# Side-chain replacements in a nanobody against an Actinokineospora carrier domain-containing protein

Target sequence: MSGVPGGARTIEAVTRFVLERFLPDVPADELDPDLDLVAAGVLDSLGVLRLLTWLQDTYDVPAHEVDLVELRSVRAVARLAETPVRAG

Starting nanobody: QVQLVESGGGLVQAEGSLRLSCLVSGDTISNKVMGWYRQAPGKQREFVARIIGESSISYADSVRGRFTISKDNSKKTLYLQMGSLQPEDTAVYYCRLYRGSPYWGQGTQVTVSS

Computed backbone of the complex, before any changes:
Amino acid sequence: MSGVPGGARTIEAVTRFVLERFLPDVPADELDPDLDLVAAGVLDSLGVLRLLTWLQDTYDVPAHEVDLVELRSVRAVARLAETPVRAG
Amino acid sequence: QVQLVESGGGLVQAEGSLRLSCLVSGDTISNKVMGWYRQAPGKQREFVARIIGESSISYADSVRGRFTISKDNSKKTLYLQMGSLQPEDTAVYYCRLYRGSPYWGQGTQVTVSS
């Protein structure tokens, strides 16, 4: 069970995705993981859909289990990416 | 329609001060990503200062300690307080709002005489 520390690595990956697509000239250390990206205007409707698609493709998160309210900050997205789907 | 209008530029003596304003219409500025850039004659536009959200503030090395970015959300206005001005600070200063894609103002001229 060796691995990269959880949370921090996922936060770095989500941060990179957001910066590369929506804030390309902003350094990673300037983006607060708790910033509300929708309120900030960084993510519009299309941006949220792109983030959702990336999350599903990269972390295998089922779309029907994503509350779109939770796709608002890097930290919140990272928590979704790290939460295992529970078998019924 | 989102618009940004800079003001407060002018001619000032070296070691002087100016405060630039950027009025935003068509949107709020709470929690937004905003900044100041400048372009001197014959040079590329360069980063000066950025505010992300309410408190994450960054400066270019050339202005750190002399310039202060701030904003007033109720007035929808971004500010740049410029102190200890030098002739190399002479430029057109632009306000930027990152909103989906970035929006720019038309700029305000700052001229620092020796």
């Amino acid at each position: 069970m060796s691995g990269v520390p959880g949370g921090a690595r996922t936060i770095e990956a989500v941060t990179r995705f957001v910066l590369e697509r929506f804030l390309p000239d902003v350094p990673a250390d300037e983006l607060d993981p708790d910033l509300d990206l929708v309120a900030a205007g960084v993510l519009d409707s299309l941006g949220v859909l792109r983030l959702l698609t990336w999350l599903q493709d990269t972390y295998d998160v089922p779309a029907h289990e994503v509350d779109l309210v939770e796709l608002r900050s890097v930290r919140a997205v990272a928590r979704l990416a790290e939460t295992p789907v529970r078998a019924g | 329609q989102v618009q940004l209008v800079e003001s407060g530029g002018g001619l000032v003596q070296a070691e002087g001060s100016l405060r630039l304003s950027c009025l935003v219409s068509g949107d709020t500025i709470s929690n937004k990503v905003m900044g100041w850039y400048r372009q001197a004659p014959g040079k590329q536009r360069e980063f000066v200062a950025r505010i992300i959200g309410e408190s994450s503030i960054s400066y270019a090395d050339s202005v750190r300690g002399r310039f202060t970015i701030s904003k007033d959300n109720s007035k929808k206005t971004l500010y740049l307080q410029m102190g200890s001005l030098q002739p190399e600070d002479t430029a057109v200063y632009y306000c930027r709002l990152y909103r989906g894609s970035p929006y720019w103002g038309q700029g305000t001229q700052v001229t620092v005489s020796s």

The target is a carrier domain-containing protein from Actinokineospora, or possibly one domain of it. Its site combines acidic D25 and E30 with nonpolar L23, V26, L35 and A40. In the starting nanobody, R96, Y37 and Y98 make polar contacts with target D25, while R50, S56 and S58 in CDR2 engage target E30. Binder K32, in CDR1, rests against target A40.

All structures and binding changes described here are computed predictions, not experimental observations. Residues are numbered sequentially along each chain, not by an antibody scheme. Each variant is compared with its parent, the best design so far.

## 1. Positions 50 and 56

The variant with R to M at position 50 and S to K at position 56 is predicted to bind far less tightly than the parent. Binder R50 forms a salt bridge with target E30, and binder S56 hydrogen-bonds to that residue's backbone. The variant replaces both partners of this glutamate, but it cannot be placed reliably on the target, and neither replacement can be blamed alone. The parent stays.

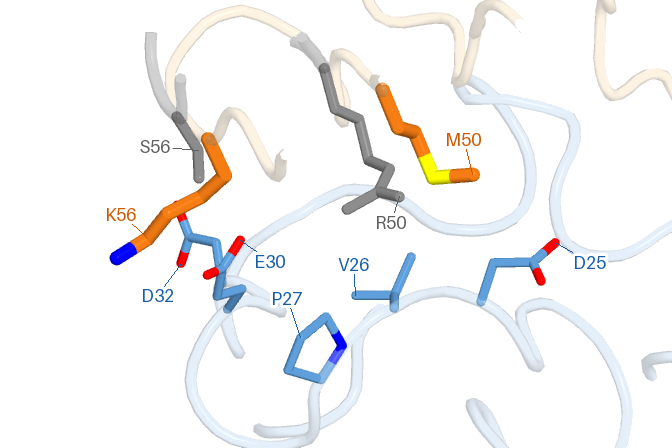
R to M at position 50 and S to K at position 56, with old side chains gray, new ones orange, and target residues including V26 and E30 blue. Throughout, dashed lines are the polar contacts of just the one model drawn; only those that persist from model to model count as bonds in the text.

## 2. Position 96

R changes to K at position 96, with essentially no change in predicted binding. Either side chain forms a salt bridge with target D25, suggesting that a positive charge serves here without arginine's particular shape. R96 is retained.

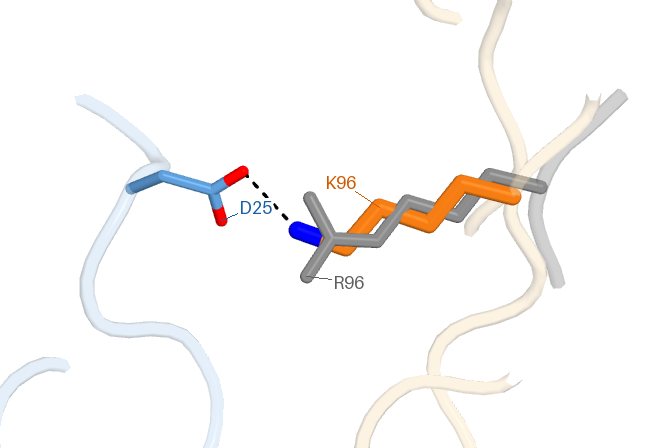
R to K at position 96, beside target D25.

## 3. Positions 50 and 99

In terms of predicted binding, R to A at position 50 with R to Y at position 99 is an improvement over the parent. Alanine gives up the salt bridge to target E30 but still contacts target V26. Tyrosine, like the arginine before it, only grazes target G41.

Binder F47 now lies against target V26 and P27, and binder Y37 against target D25. In exchange, binder V33 loses its packing with target L23, and binder I52 and S58 lose contacts with target E30. A small residue at 50 may let the aromatic framework residues approach the target loop, although the two replacements are not tested separately. This variant becomes the parent.

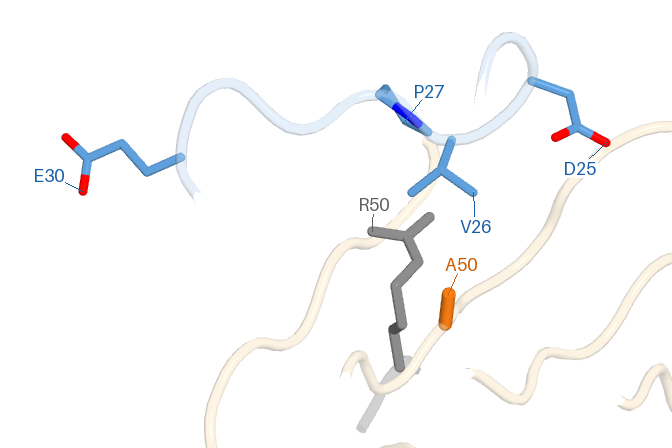
R to A at position 50, with target D25, V26, P27 and E30.

## 4. Positions 32, 50, 98 and 99

With K to Y at position 32, A to R at position 50, Y to N at position 98 and Y to R at position 99, the binder is predicted to underperform the parent badly. The variant undoes the previous step and also alters binder K32 and Y98, which meet target A40 and L23 respectively. No dependable complex emerges to show which change matters most. None is kept.

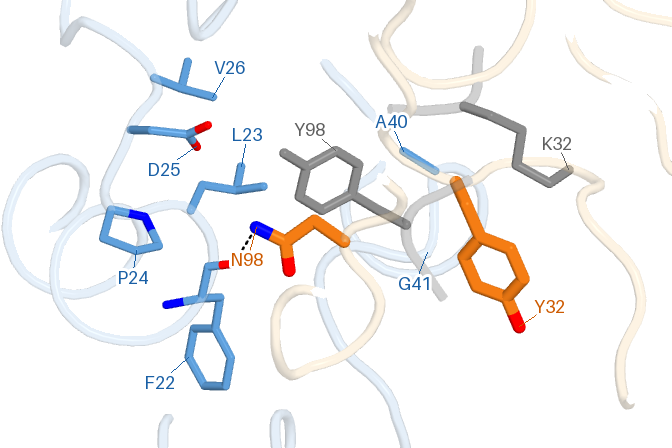
Y to N at position 98 and K to Y at position 32, near target L23, D25 and A40.

## 5. Position 33

After V to H at position 33, predicted affinity is greatly reduced. The valine's backbone hydrogen-bonds to the backbone of target A40. Histidine could in principle keep that bond, so its larger, polar ring may be the difficulty in these nonpolar surroundings. The variant's placement is too uncertain to confirm this, and valine stays.

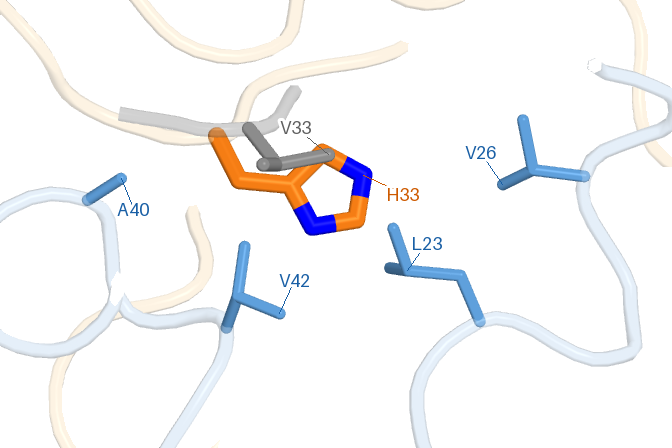
V to H at position 33, among target L23, V26, A40 and V42.

## 6. Position 99

For the variant with Y to F at position 99, binding is expected to remain about the same. Both rings merely brush target G41, so the hydroxyl appears dispensable. A new contact between binder S58 and target A28 brings no evident benefit, and the parent keeps Y99.

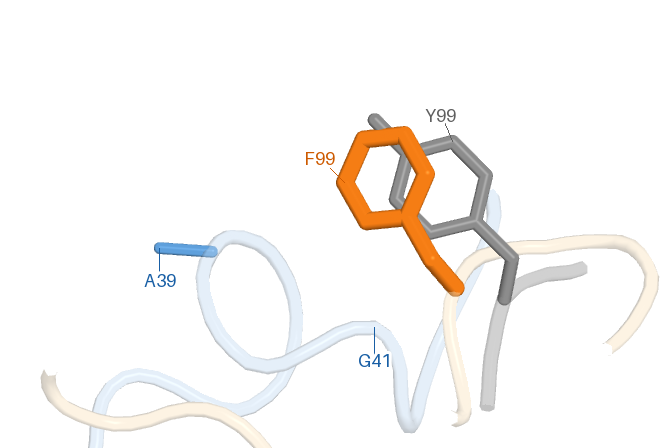
Y to F at position 99, beside target A39 and G41.

## 7. Positions 32 and 59

The variant with K to T at position 32 and Y to R at position 59 is predicted to bind much less tightly than the parent. Lysine's long chain lies against target A40, which the shorter threonine scarcely reaches. Arginine at 59 loses tyrosine's faint contact with target P27. Either loss could contribute, and both replacements are dropped.

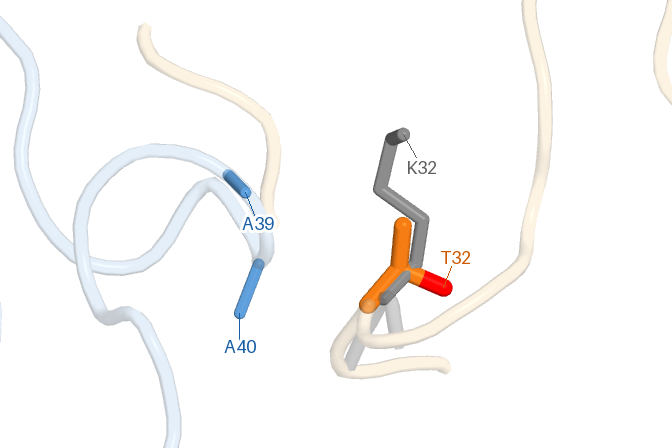
K to T at position 32, beside target A39 and A40.

## 8. Positions 33, 52, 96 and 100

The replacements are V to L at position 33, I to Y at position 52, R to N at position 96 and G to H at position 100. The predicted outcome is a steep decline in binding. Neutral asparagine cannot keep the salt bridge to target D25, and the other three add bulk where the parent meets target A40, L31 and G41. Lost charge and crowding are both plausible causes, but the complex is too uncertain to decide. The parent stays.

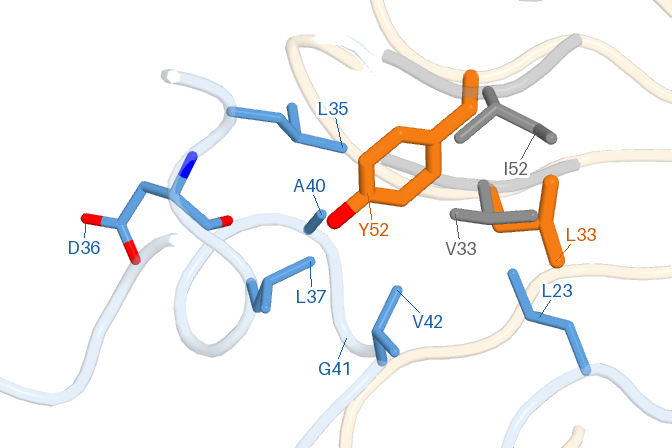
I to Y at position 52 and V to L at position 33, laid onto the parent's pose near target L23, L35 and A40.

## 9. Position 33

In terms of predicted binding, V to I at position 33 is a large step backward. Isoleucine reaches target L23 and V42, but the backbone hydrogen bond to target A40 disappears, as does the contact between binder A50 and target V26. One extra carbon may be enough to shift the surfaces out of register. Valine is retained.

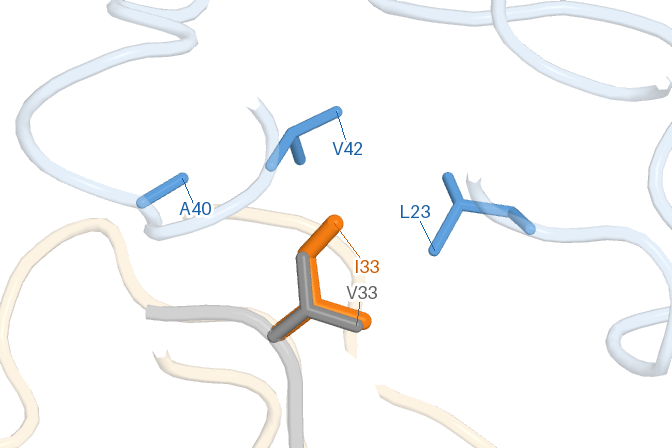
V to I at position 33, with target L23, A40 and V42.

## 10. Position 33

With V to F at position 33, the binder is predicted to underperform the parent. The ring contacts target L23 and V26, while binder Y98 and A50 lose their respective contacts with those residues. Binder Y98 gains packing with target G41 instead. Phenylalanine thus seems to displace its neighbours. The backbone bond to target A40 survives, perhaps explaining a milder decline than with isoleucine. Valine again stays.

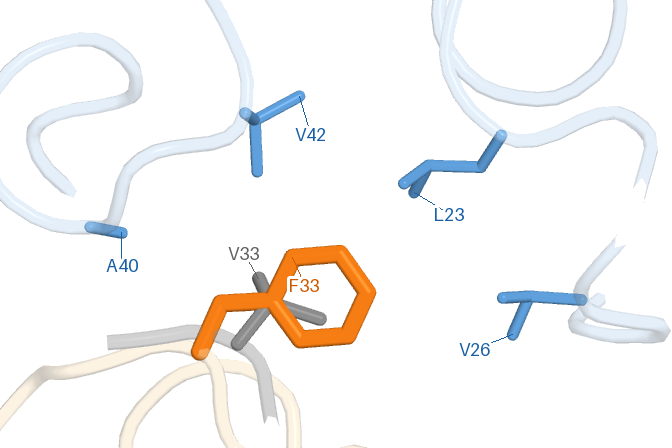
V to F at position 33, with target L23, V26, A40 and V42.

## 11. Positions 32 and 98

After K to Y at position 32 and Y to Q at position 98, computed affinity is sharply reduced. Polar glutamine is probably a poor substitute for a ring against target L23, and tyrosine may not fit beside target A40 as flexible lysine does. With no trustworthy arrangement for the variant, both explanations remain tentative. Neither replacement is kept.

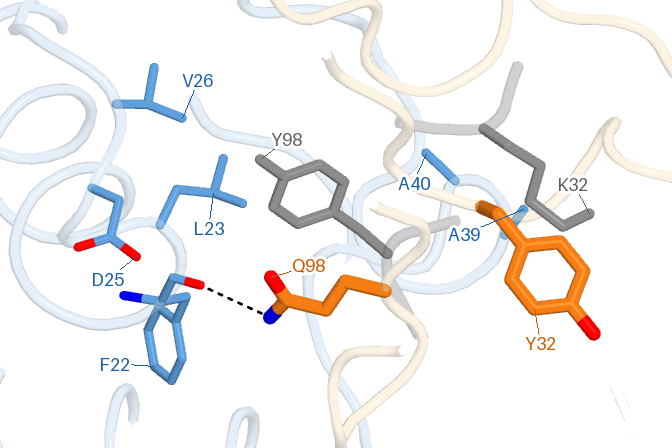
Y to Q at position 98 and K to Y at position 32, near target L23, D25 and A40.

## 12. Positions 31, 58, 98 and 100

For the variant with N to L at position 31, S to Y at position 58, Y to W at position 98 and G to K at position 100, binding is expected to deteriorate. The nanobody moves to a different surface. Its Y58 meets target S45 and L46, its W98 meets target L49, T53 and A63, and its K100 meets target H64 and A87. Binder L31 finds no lasting partner. These contacts apparently do not repay the loss of the old ones, including those to target P27 and L23. The parent stays.

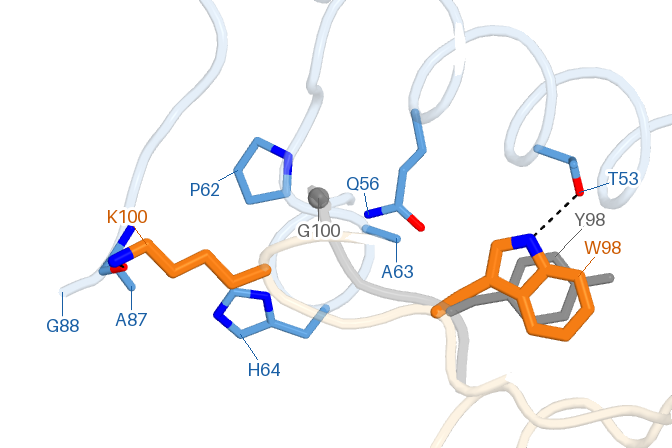
Y to W at position 98 and G to K at position 100, with the parent laid onto the variant's pose near target T53, A63 and H64.

## 13. Positions 32, 96, 99 and 100

The variant with K to Q at position 32, R to K at position 96, Y to H at position 99 and G to D at position 100 is predicted to bind less tightly than the parent. Lysine at 96, tolerated alone, keeps the salt bridge to target D25. Glutamine loosens the packing against target A40, while binder H99 and D100 only skim the surface around target G41, so the cost probably lies among these three. Added contacts from binder S56 and S58 to target D32 and A28 do not compensate, and the variant is dropped.

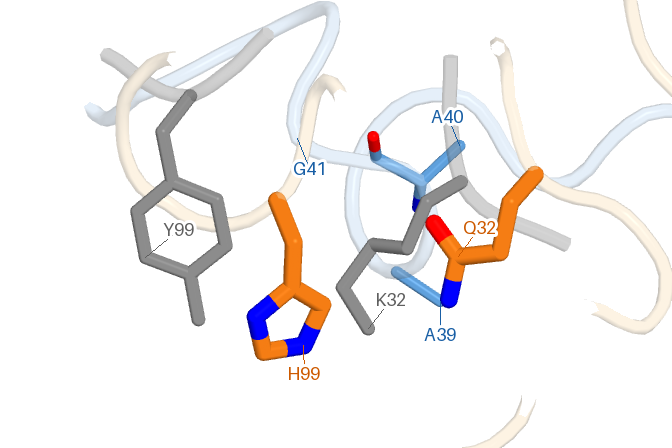
K to Q at position 32 and Y to H at position 99, with target A39, A40 and G41.

## 14. Positions 32 and 52

K changes to L at position 32 and I to L at position 52, and the predicted outcome is a decline in binding. Binder L32 still meets target A40, binder L52 keeps target L31 and adds target V26, and binder Y99 settles against target G41. These contacts do not explain the decline. The parent stays.

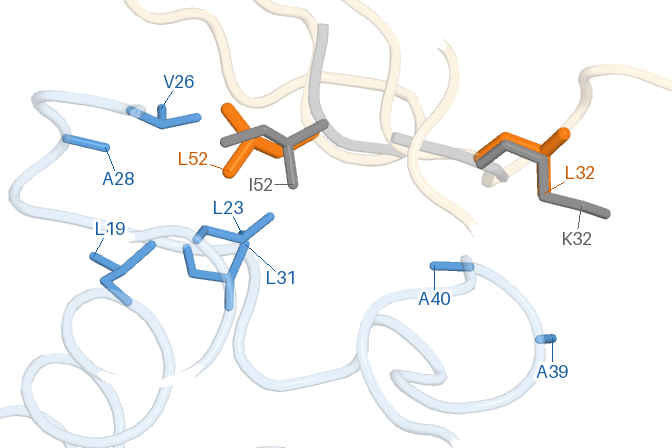
I to L at position 52 and K to L at position 32, near target V26, L31 and A40.

## 15. Positions 32 and 55

In terms of predicted binding, K to R at position 32 with S to D at position 55 is neither a gain nor a loss. Arginine preserves the contact with target A40 and adds a hydrogen bond to the backbone of target A39. Aspartate puts a negative charge near target D32, which serine only brushes. The two effects may cancel, or both may be small. Neither replacement is carried forward.

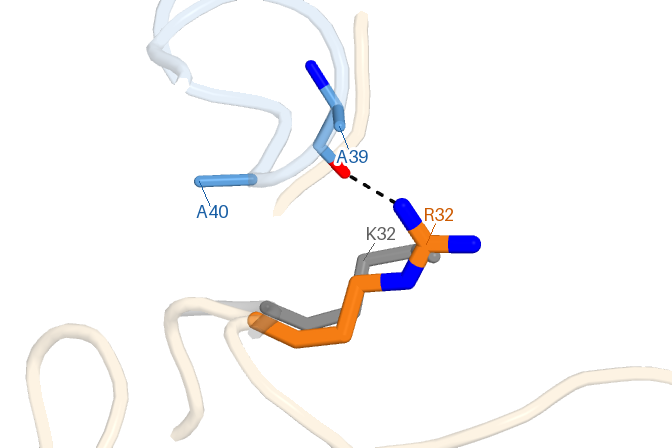
K to R at position 32, beside target A39 and A40.

## 16. Positions 32, 58, 96 and 98

With K to S at position 32, S to G at position 58, R to G at position 96 and Y to W at position 98, the binder is predicted to fall far short of the parent. The replaced residues contact target A40, P27, D25 and L23 respectively, so much of the interface changes at once. Losing the salt bridge may contribute, but no reliable binding geometry is available to check. The parent stays.

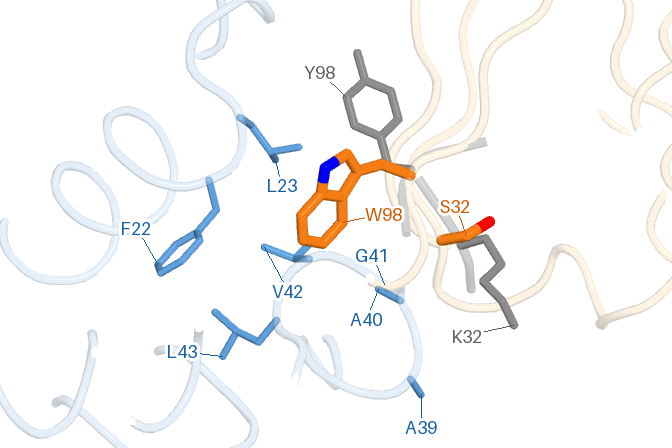
Y to W at position 98 and K to S at position 32, laid onto the parent's pose near target L23, A39 and A40.

## 17. Position 58

After S to A at position 58, predicted affinity is improved. Serine hydrogen-bonds to the backbone of target P27, whereas alanine nestles against target P27 and A28. The gain comes despite the loss of that bond and of packing between binder Y37 and target D25. A hydroxyl must shed water to enter an interface, so a methyl group may suit this small nonpolar patch better. This variant becomes the parent.

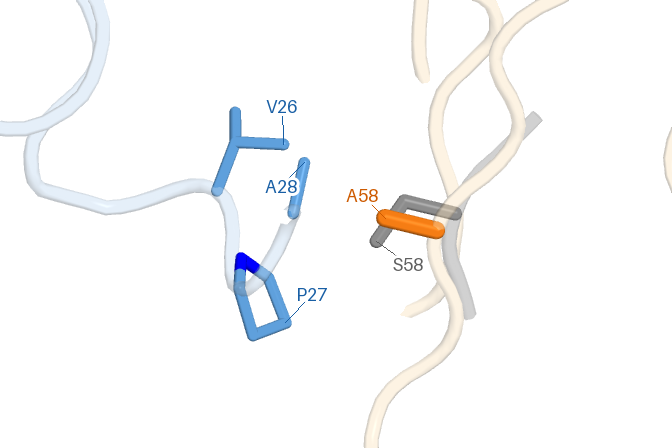
S to A at position 58, with target V26, P27 and A28.

## 18. Positions 34, 55, 56 and 101

For the variant with M to L at position 34, S to N at position 55, S to I at position 56 and S to G at position 101, binding is expected to improve. Isoleucine trades serine's hydrogen bond to the backbone of target D32 for packing against target E30 and L31. Binder position 55 still only grazes target D32, positions 34 and 101 have no persistent target contact, and binder I52 loses contact with target L23. The added nonpolar surface at 56 is a plausible cause, though no variant isolates it. All four replacements pass into the new parent.

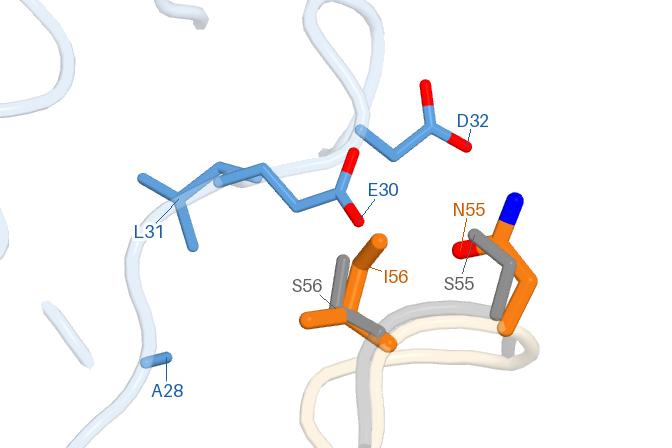
S to I at position 56 and S to N at position 55, with target A28, E30, L31 and D32.

## 19. Position 53

The variant with G to S at position 53 is predicted to bind far less tightly than the parent. Serine presses against target L35, which glycine hardly reaches. Binder I52 shifts from target L31 to target V26, and binder I56 gains contact with target D32. The loop may need glycine's small size or backbone freedom to seat its neighbours. Glycine stays.

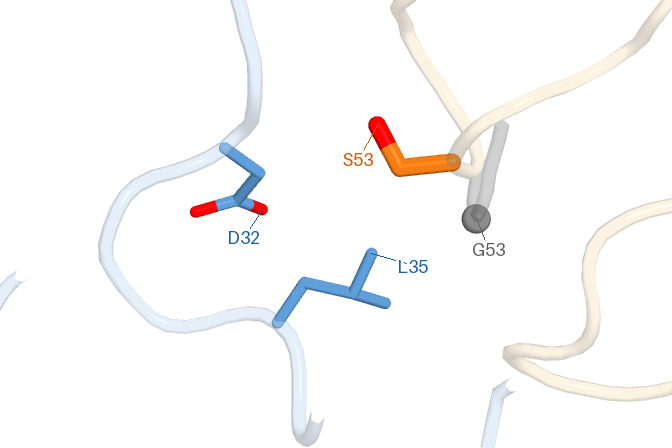
G to S at position 53, beside target D32 and L35.

## The resulting design

The best design is variant 18, which is predicted to bind far better than the starting nanobody and has a confidently modelled interface. It differs from the start by carrying L34, A50, N55, I56, A58, Y99 and G101.

Final nanobody: QVQLVESGGGLVQAEGSLRLSCLVSGDTISNKVLGWYRQAPGKQREFVAAIIGENIIAYADSVRGRFTISKDNSKKTLYLQMGSLQPEDTAVYYCRLYYGGPYWGQGTQVTVSS

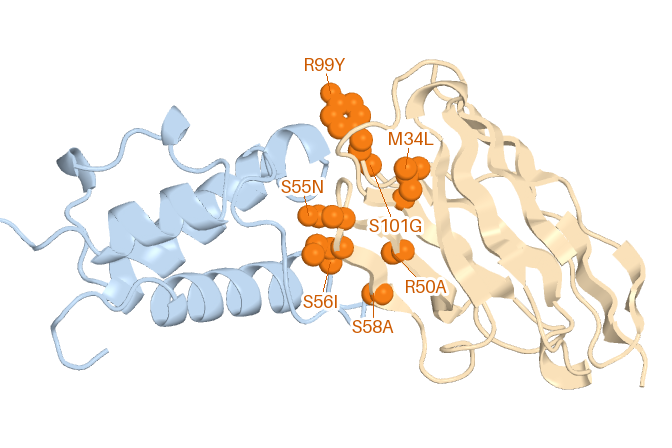
The whole final complex, with the target pale blue, the binder pale orange, and side chains that differ from the start as orange spheres.

## What this target wants from a binder

The predictions favor a closely fitted, largely nonpolar interface with a charged anchor at target D25. That anchor takes arginine or lysine at binder position 96, supported by a hydrogen bond from binder Y37. Along the target stretch from V26 to L31, the favored surface is hydrophobic: binder F47 against target V26 and P27, binder A58 against target P27 and A28, and binder I52 and I56 against target L31. Alanine at 50 accompanies this arrangement, and the salt bridge to target E30 is dispensable. Of the retained replacements, only alanine at 58 shows its benefit in isolation.

Across the rest of the site, the predictions favor a long, basic side chain at 32 against target A40, and valine at 33 with its backbone bonded to the same residue. Binder Y98 covers target L23, and binder Y99 lies against target A39 and G41, with phenylalanine at 99 doing about as well in an earlier parent.

The clearest things to avoid are side chains larger than valine at 33 and even a small addition to glycine at 53. Every variant that replaces Y98 or removes the charge at 96 also fares poorly, though always alongside other replacements. On this target, a new contact offers little predicted benefit if it pushes well-placed neighbours aside.